Interviewer: The target is a HypC/HybG/HupF family hydrogenase formation chaperone from Candidatus Gottesmanbacteria: MCFTVPVKVLQVVGNKAMIEGGRTVSLTGDLTVKKGEYLQVAGGLAVARLSREEGMKVRLLIKSLS

The starting design is an 87-residue minibinder: HHEKEEAKREVERIKKNAKNMSVEELIRAVERFLEYLEKLGEPVGVELVRFNLRLIRRLKKEKREKAARILLNEVLNLIESFLRRRQ

A model of the two together, with the target as the first chain:
């Protein structure tokens, strides 16, 4: 299953974000994010910050497929 | 010949040829598949593809071509999954 799923940010420490599922991702460049917001990840890269509302909307959209 | 079967063959052709296509050519191919998903009545697929296209265009503007290509490949896989769905 290759759907791109936004992941919730649980904590930010330096240039790393702890995401749901217990993993961390590096925040590249000037990408910033807050706890409770979402990250779009592709190929192991944090490519975009999503607001809480946008991230929740996309996740619900993906869940409707199951 | 089913239009859906033709679309499946086309997405596979694009995926095989993707490394020989520009990011802009791939975006245009995805936009054509988006129109087809609209015709098939796949509104969830349409919204997901539109969302990811927005991100791809941002990556292209930021000169992050490798990331854009990775996400484009994921979008092509997403389109293929919708084309293979029953019902």
């Amino acid at each position: 299953m290759c759907f791109t799923v936004p992941v919730k940010v649980l904590q930010v420490v330096g240039n790393k974000a702890m995401i749901e599922g217990g993993r961390t991702v590096s925040l590249t460049g000037d990408l910033t994010v807050k706890k409770g917001e979402y990250l779009q990840v592709a190929g192991g890269l944090a490519v975009a910050r999503l607001s809480r509302e946008e991230g929740m909307k996309v996740r619900l959209l993906i869940k409707s497929l199951s | 010949h089913h239009e859906k079967e033709e679309a499946k063959r086309e997405v596979e052709r694009i995926k095989k040829n993707a490394k020989n296509m520009s990011v802009e050519e791939l975006i245009r191919a995805v936009e054509r598949f988006l129109e087809y998903l609209e015709k098939l009545g796949e509104p969830v697929g349409v919204e997901l593809v539109r969302f990811n296209l927005r991100l791809i265009r941002r990556l292209k503007k930021e000169k992050r071509e490798k990331a854009a290509r990775i996400l484009l490949n994921e979008v092509l896989n997403l389109i293929e999954s919708f084309l293979r769905r029953r019902q």

Where do they meet?

Designer: The binder's third and fourth helices cover a largely hydrophobic surface. It includes the target's N-terminal loop around Phe3 and Thr4, strand residues from Gln40 to Leu50, and a helix bearing Val58, Leu61, Ile62 and Leu65. All structures and outcomes here are computed predictions, not measurements.

Interviewer: The first round mutates leucine 55 to alanine. What happens?

Designer: Leu55, in helix 3, rests against the target's Gln40 and Ala48. Predicted binding is essentially unchanged, and leucine stays. Alanine only grazes Gln40, but the binder's Asn52 gains a hydrogen bond to that residue, which may offset the lost packing.

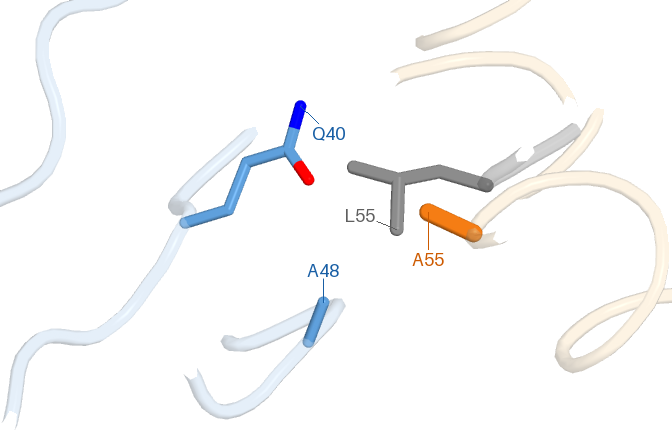
Leucine 55 to alanine beside target Gln40 and Ala48, with the old side chain gray, the new one orange and target residues blue. These views use one predicted model apiece and draw its polar contacts as dashes; the text follows the consensus of the predictions, so the two can differ.

Interviewer: And isoleucine 70 to leucine?

Designer: Ile70, in helix 4, contacts the target's Ala42. The mutant is predicted to bind better and becomes the best design so far. Leucine keeps that contact and adds the target's Leu45, so branching farther from the backbone seems to suit this patch.

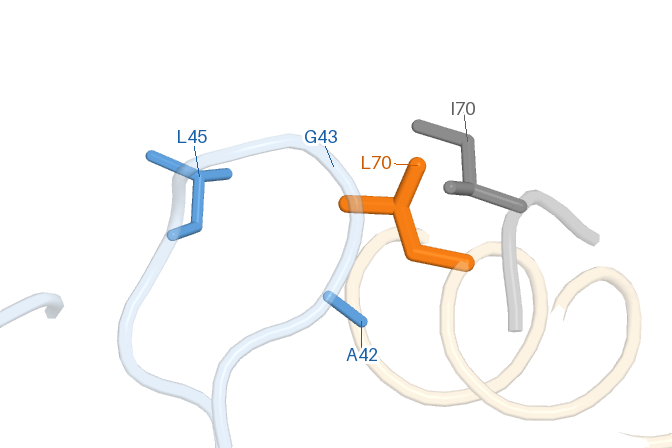
Isoleucine 70 to leucine, with target Ala42, Gly43 and Leu45.

Interviewer: What about glutamate 74 to alanine?

Designer: Glu74, one turn along, hydrogen-bonds to the target's Thr4 and lies against its Ala42. Predicted binding is greatly reduced. The model cannot place this binder reliably, which suggests that glutamate provides a polar anchor that a methyl group cannot replace.

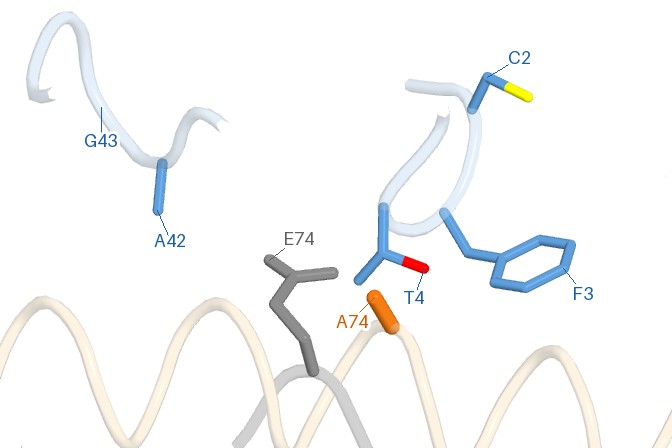
Glutamate 74 to alanine, with target Phe3, Thr4 and Ala42.

Interviewer: How does leucine 71 to serine fare?

Designer: Leu71, in helix 4, lightly touches the target's Gln40, Ala42 and Val47. Serine comes out behind in the prediction. It still brushes Ala42 and Val47, but binder Leu55 loses target Leu50, and binder Ala67 loses Val47. Leucine probably supports the packing around it.

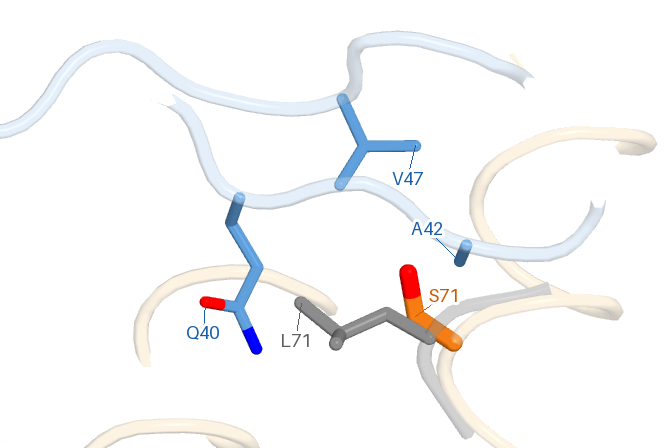
Leucine 71 to serine, with target Gln40, Ala42 and Val47.

Interviewer: What does leucine 70 to aspartate do?

Designer: Leu70 sits against the target's Ala42 and Leu45. This mutant is far less likely to bind, by the model, and has no dependable pose. Stripping water from a charged group to seat it on nonpolar side chains is probably too costly.

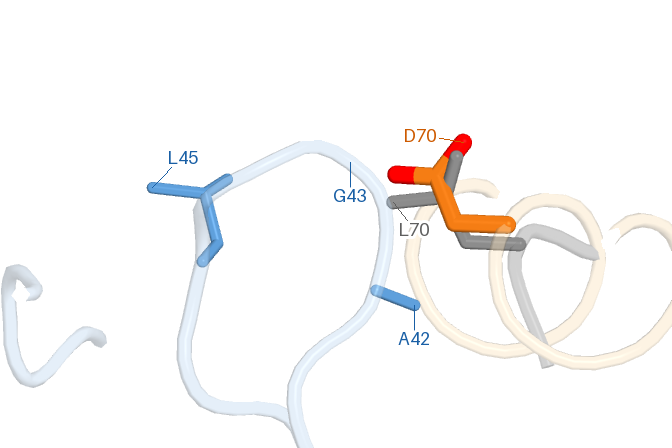
Leucine 70 to aspartate, with target Ala42, Gly43 and Leu45.

Interviewer: And phenylalanine 82 to methionine?

Designer: Phe82, late in helix 4, meets the target's Leu65. The two designs score about level, so phenylalanine stays. Methionine makes no lasting contact, and binder Leu48 loses target Leu61. A new hydrogen bond from binder Arg64 to the backbone of target Ala46 may compensate.

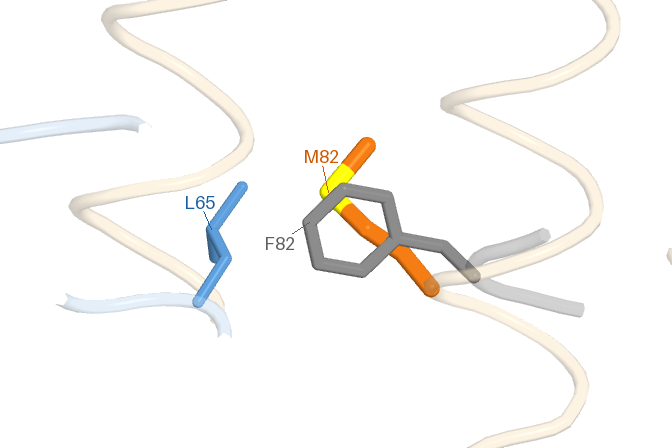
Phenylalanine 82 to methionine, with target Leu65.

Interviewer: This round changes leucine 59 to tyrosine. What follows?

Designer: Leu59, in helix 3, just reaches the target's Val47. Tyrosine scores far below the best design so far. No trustworthy complex emerges, perhaps because the rigid ring needs more room than this position offers.

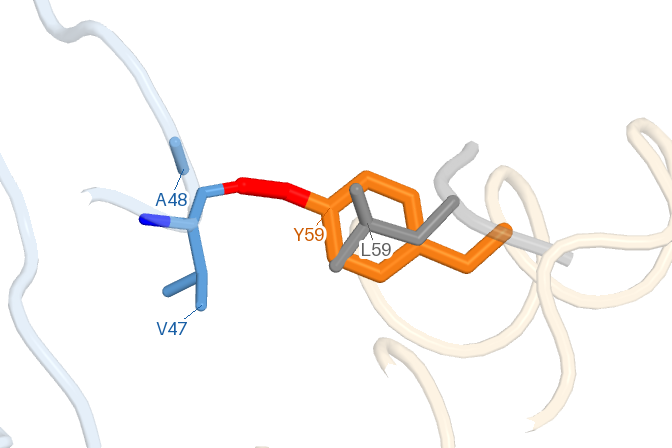
Leucine 59 to tyrosine, with target Val47 and Ala48.

Interviewer: What about asparagine 77 to valine?

Designer: Asn77, in helix 4, has no consistent partner on the target. Predicted binding hardly moves, and the mutation is not kept. Valine does meet the target's Cys2, but that extra contact apparently adds little.

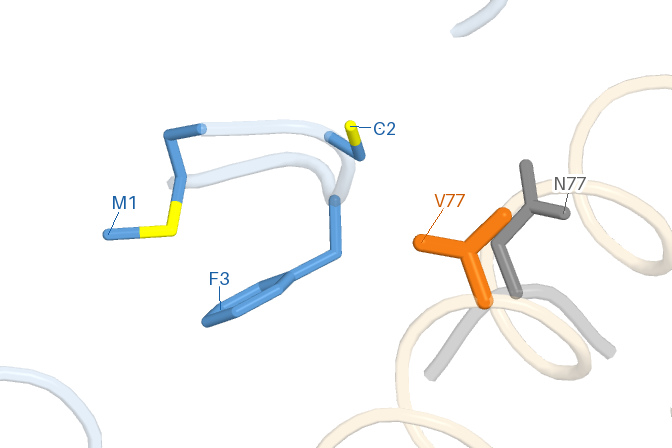
Asparagine 77 to valine, with target Met1, Cys2 and Phe3.

Interviewer: And leucine 59 to phenylalanine?

Designer: Again, Leu59 starts in light contact with the target's Val47. The mutant is predicted to bind much worse, with no reliable placement. Since both aromatic residues fare badly, ring size or shape is a likelier cause than tyrosine's hydroxyl.

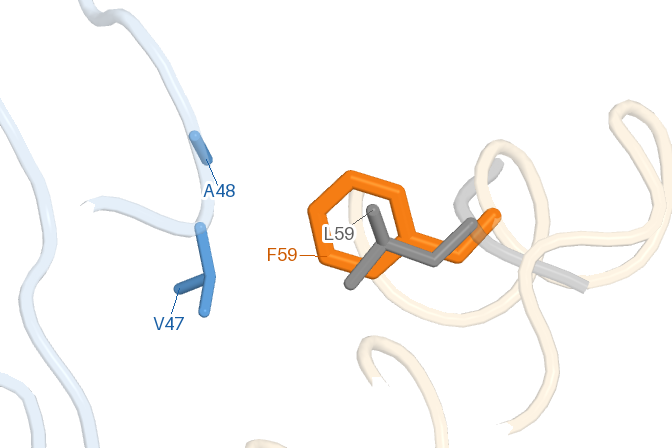
Leucine 59 to phenylalanine, with target Val47 and Ala48.

Interviewer: How about leucine 78 to serine?

Designer: Leu78, in helix 4, leans on the target's Phe3. Serine comes out ahead in the prediction and is carried forward with Leu70. It still contacts Phe3, while binder Val49 now reaches that ring and binder Phe82 reaches target Cys2. A smaller side chain may let the target's N-terminal loop settle closer.

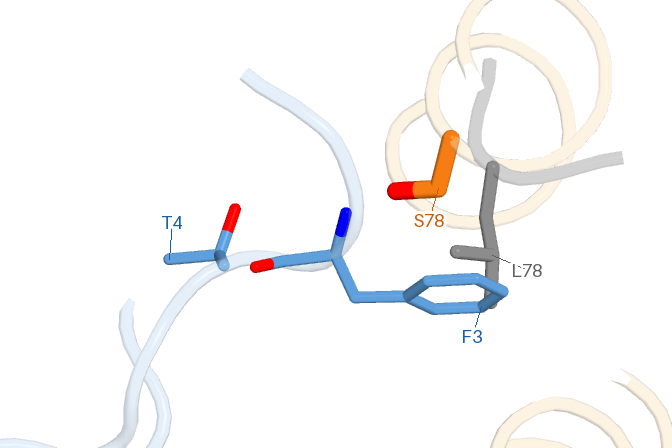
Leucine 78 to serine, with target Phe3 and Thr4.

Interviewer: What happens with glutamate 47 to phenylalanine?

Designer: Glu47, in helix 3, forms a salt bridge with the target's Lys57 and touches its Leu61. Predicted binding is reduced. The ring contacts target Val58, Leu61 and Leu65, but the interface rearranges. The binder gains contacts with target Val5, Pro6 and the Thr4 backbone, while its Glu74 loses the hydrogen bond to Thr4, and its Leu48 and Phe82 lose packing against the target helix. Those losses, along with the salt bridge, probably outweigh the gains.

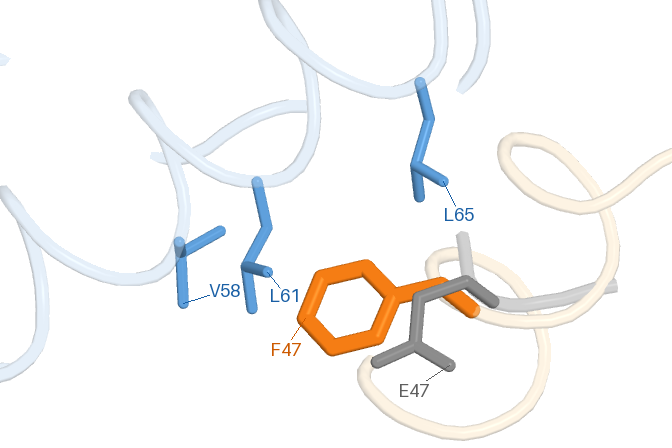
Glutamate 47 to phenylalanine, with the old binder laid onto the new pose beside target Val58, Leu61 and Leu65.

Interviewer: And leucine 55 to phenylalanine?

Designer: Leu55 currently nestles against the target's Gln40, Ala48 and Leu50. By the model, the mutant is much less likely to bind, and its position is uncertain. Alanine is tolerated here, so excess bulk is the plausible problem.

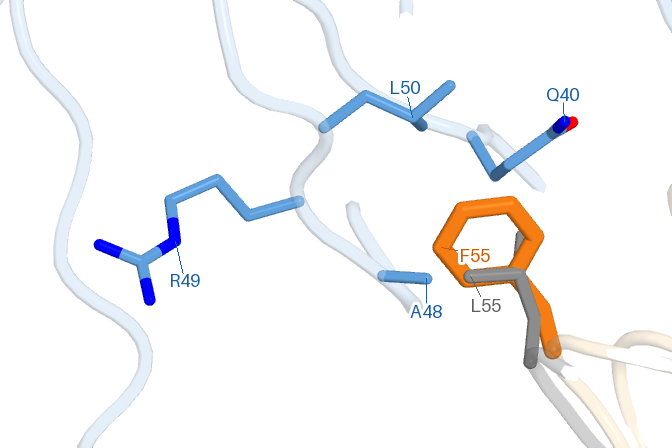
Leucine 55 to phenylalanine, with target Gln40, Ala48, Arg49 and Leu50.

Interviewer: What does asparagine 52 to valine do?

Designer: Asn52, in helix 3, skims the target's Phe3 and Gln40. Valine scores below the best design so far. It presses on Phe3, and contacts appear with target Met1 and Glu54. However, binder Val49, Glu74 and Phe82 lose their packing with target Phe3, Ala42 and Cys2, respectively. The branched, nonpolar side chain may shift the target's loop.

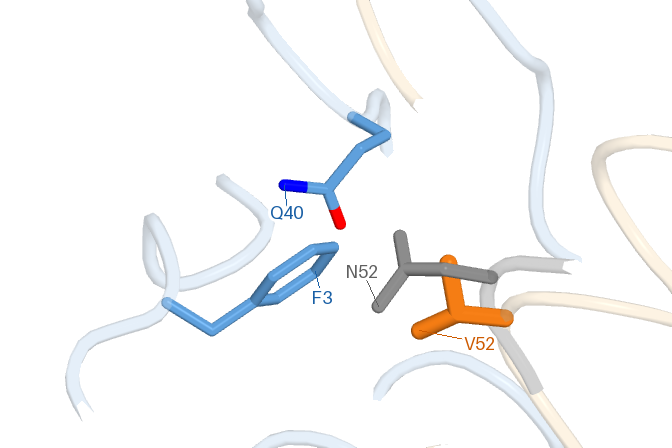
Asparagine 52 to valine, with target Phe3 and Gln40.

Interviewer: How does arginine 64 to phenylalanine turn out?

Designer: Arg64, in a binder loop, makes glancing contact with the target's Thr28, Leu31, Ala46 and Val47. The mutant comes out far behind in the prediction. Phenylalanine finds no stable partner. A flexible, charged residue may suit this edge better, though such faint contacts don't explain so large a drop.

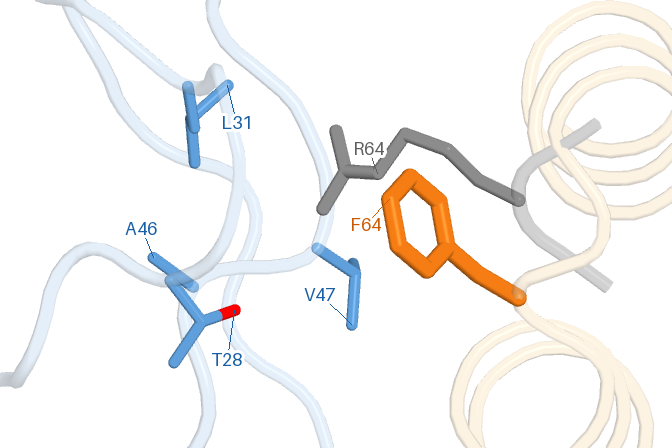
Arginine 64 to phenylalanine, with target Thr28, Leu31, Ala46 and Val47.

Interviewer: And glycine 45 to alanine?

Designer: Gly45, in helix 3, is just within reach of the target's Phe3. Predicted binding is improved, and alanine joins the best design so far. It only brushes target Phe3 and Leu65, so contacts explain little. Alanine favors helices more than glycine does and may steady this one.

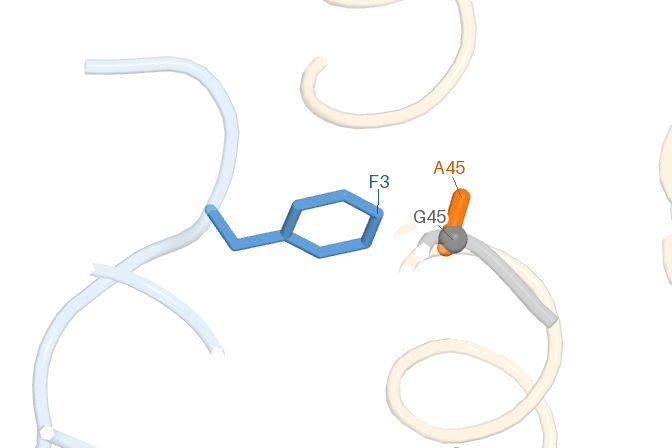
Glycine 45 to alanine, with target Phe3.

Interviewer: What about asparagine 52 to arginine?

Designer: Asn52 still lightly touches the target's Phe3 and Gln40. The mutant is predicted to bind worse. Arginine hydrogen-bonds to the backbone of target Thr4 and lies along Gln40, while binder Leu71 gains packing with Gln40 and binder Phe82 with Phe3. These gains don't explain the result. With valine also behind, the position may prefer a small polar residue.

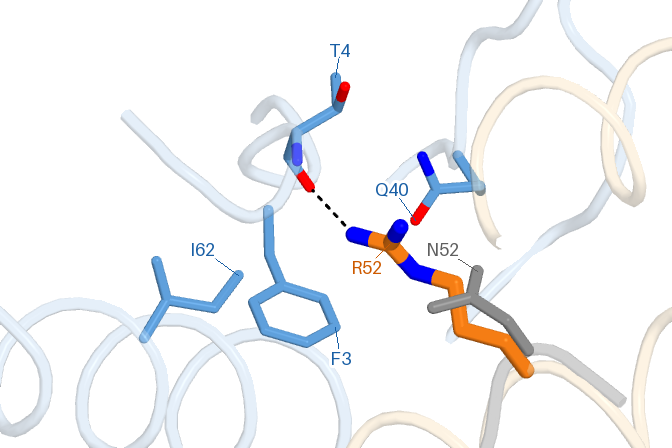
Asparagine 52 to arginine, with target Phe3, Thr4, Gln40 and Ile62.

Interviewer: Which design is best overall?

Designer: It combines isoleucine 70 to leucine, leucine 78 to serine and glycine 45 to alanine: HHEKEEAKREVERIKKNAKNMSVEELIRAVERFLEYLEKLGEPVAVELVRFNLRLIRRLKKEKREKAARLLLNEVLNSIESFLRRRQ

It is predicted to bind far better than the start, and the model is confident of its interface. There, binder Ser78 also hydrogen-bonds to the backbone of target Cys2.

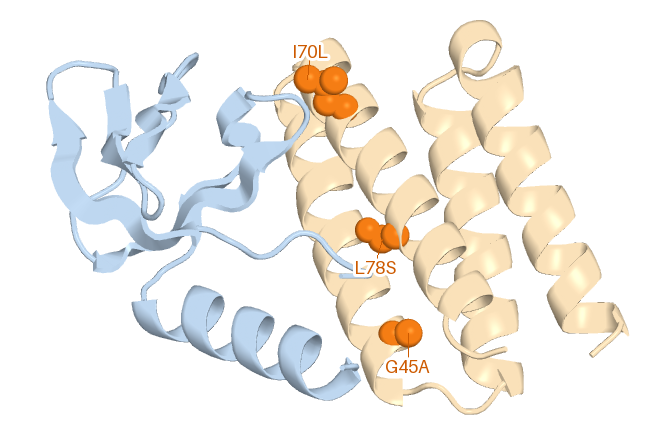
The whole final complex, with the target pale blue, the binder pale orange and the side chains that differ from the start as orange spheres.

Interviewer: So what does this target want from a binder?

Designer: The predictions favor a closely fitted hydrophobic face with a few polar anchors. On binder helix 3, Val44, Leu48 and Phe51 cover the target's helix, Leu55 and Leu59 meet its strands, and Glu47 pairs with its Lys57. On helix 4, Leu70 and Leu71 sit against target Ala42, and Glu74 hydrogen-bonds to target Thr4. The binder's Val49, Ser81, Phe82 and Arg85 line the target's N-terminal loop.

Near target Phe3, the model prefers small side chains on the binder: alanine at 45, asparagine at 52 and serine at 78. It disfavors aromatic rings at binder positions 47, 55, 59 and 64, aspartate at 70, and trimming Leu71 or Glu74. Extra contacts alone are a poor guide to predicted binding, especially when they displace the polar anchors.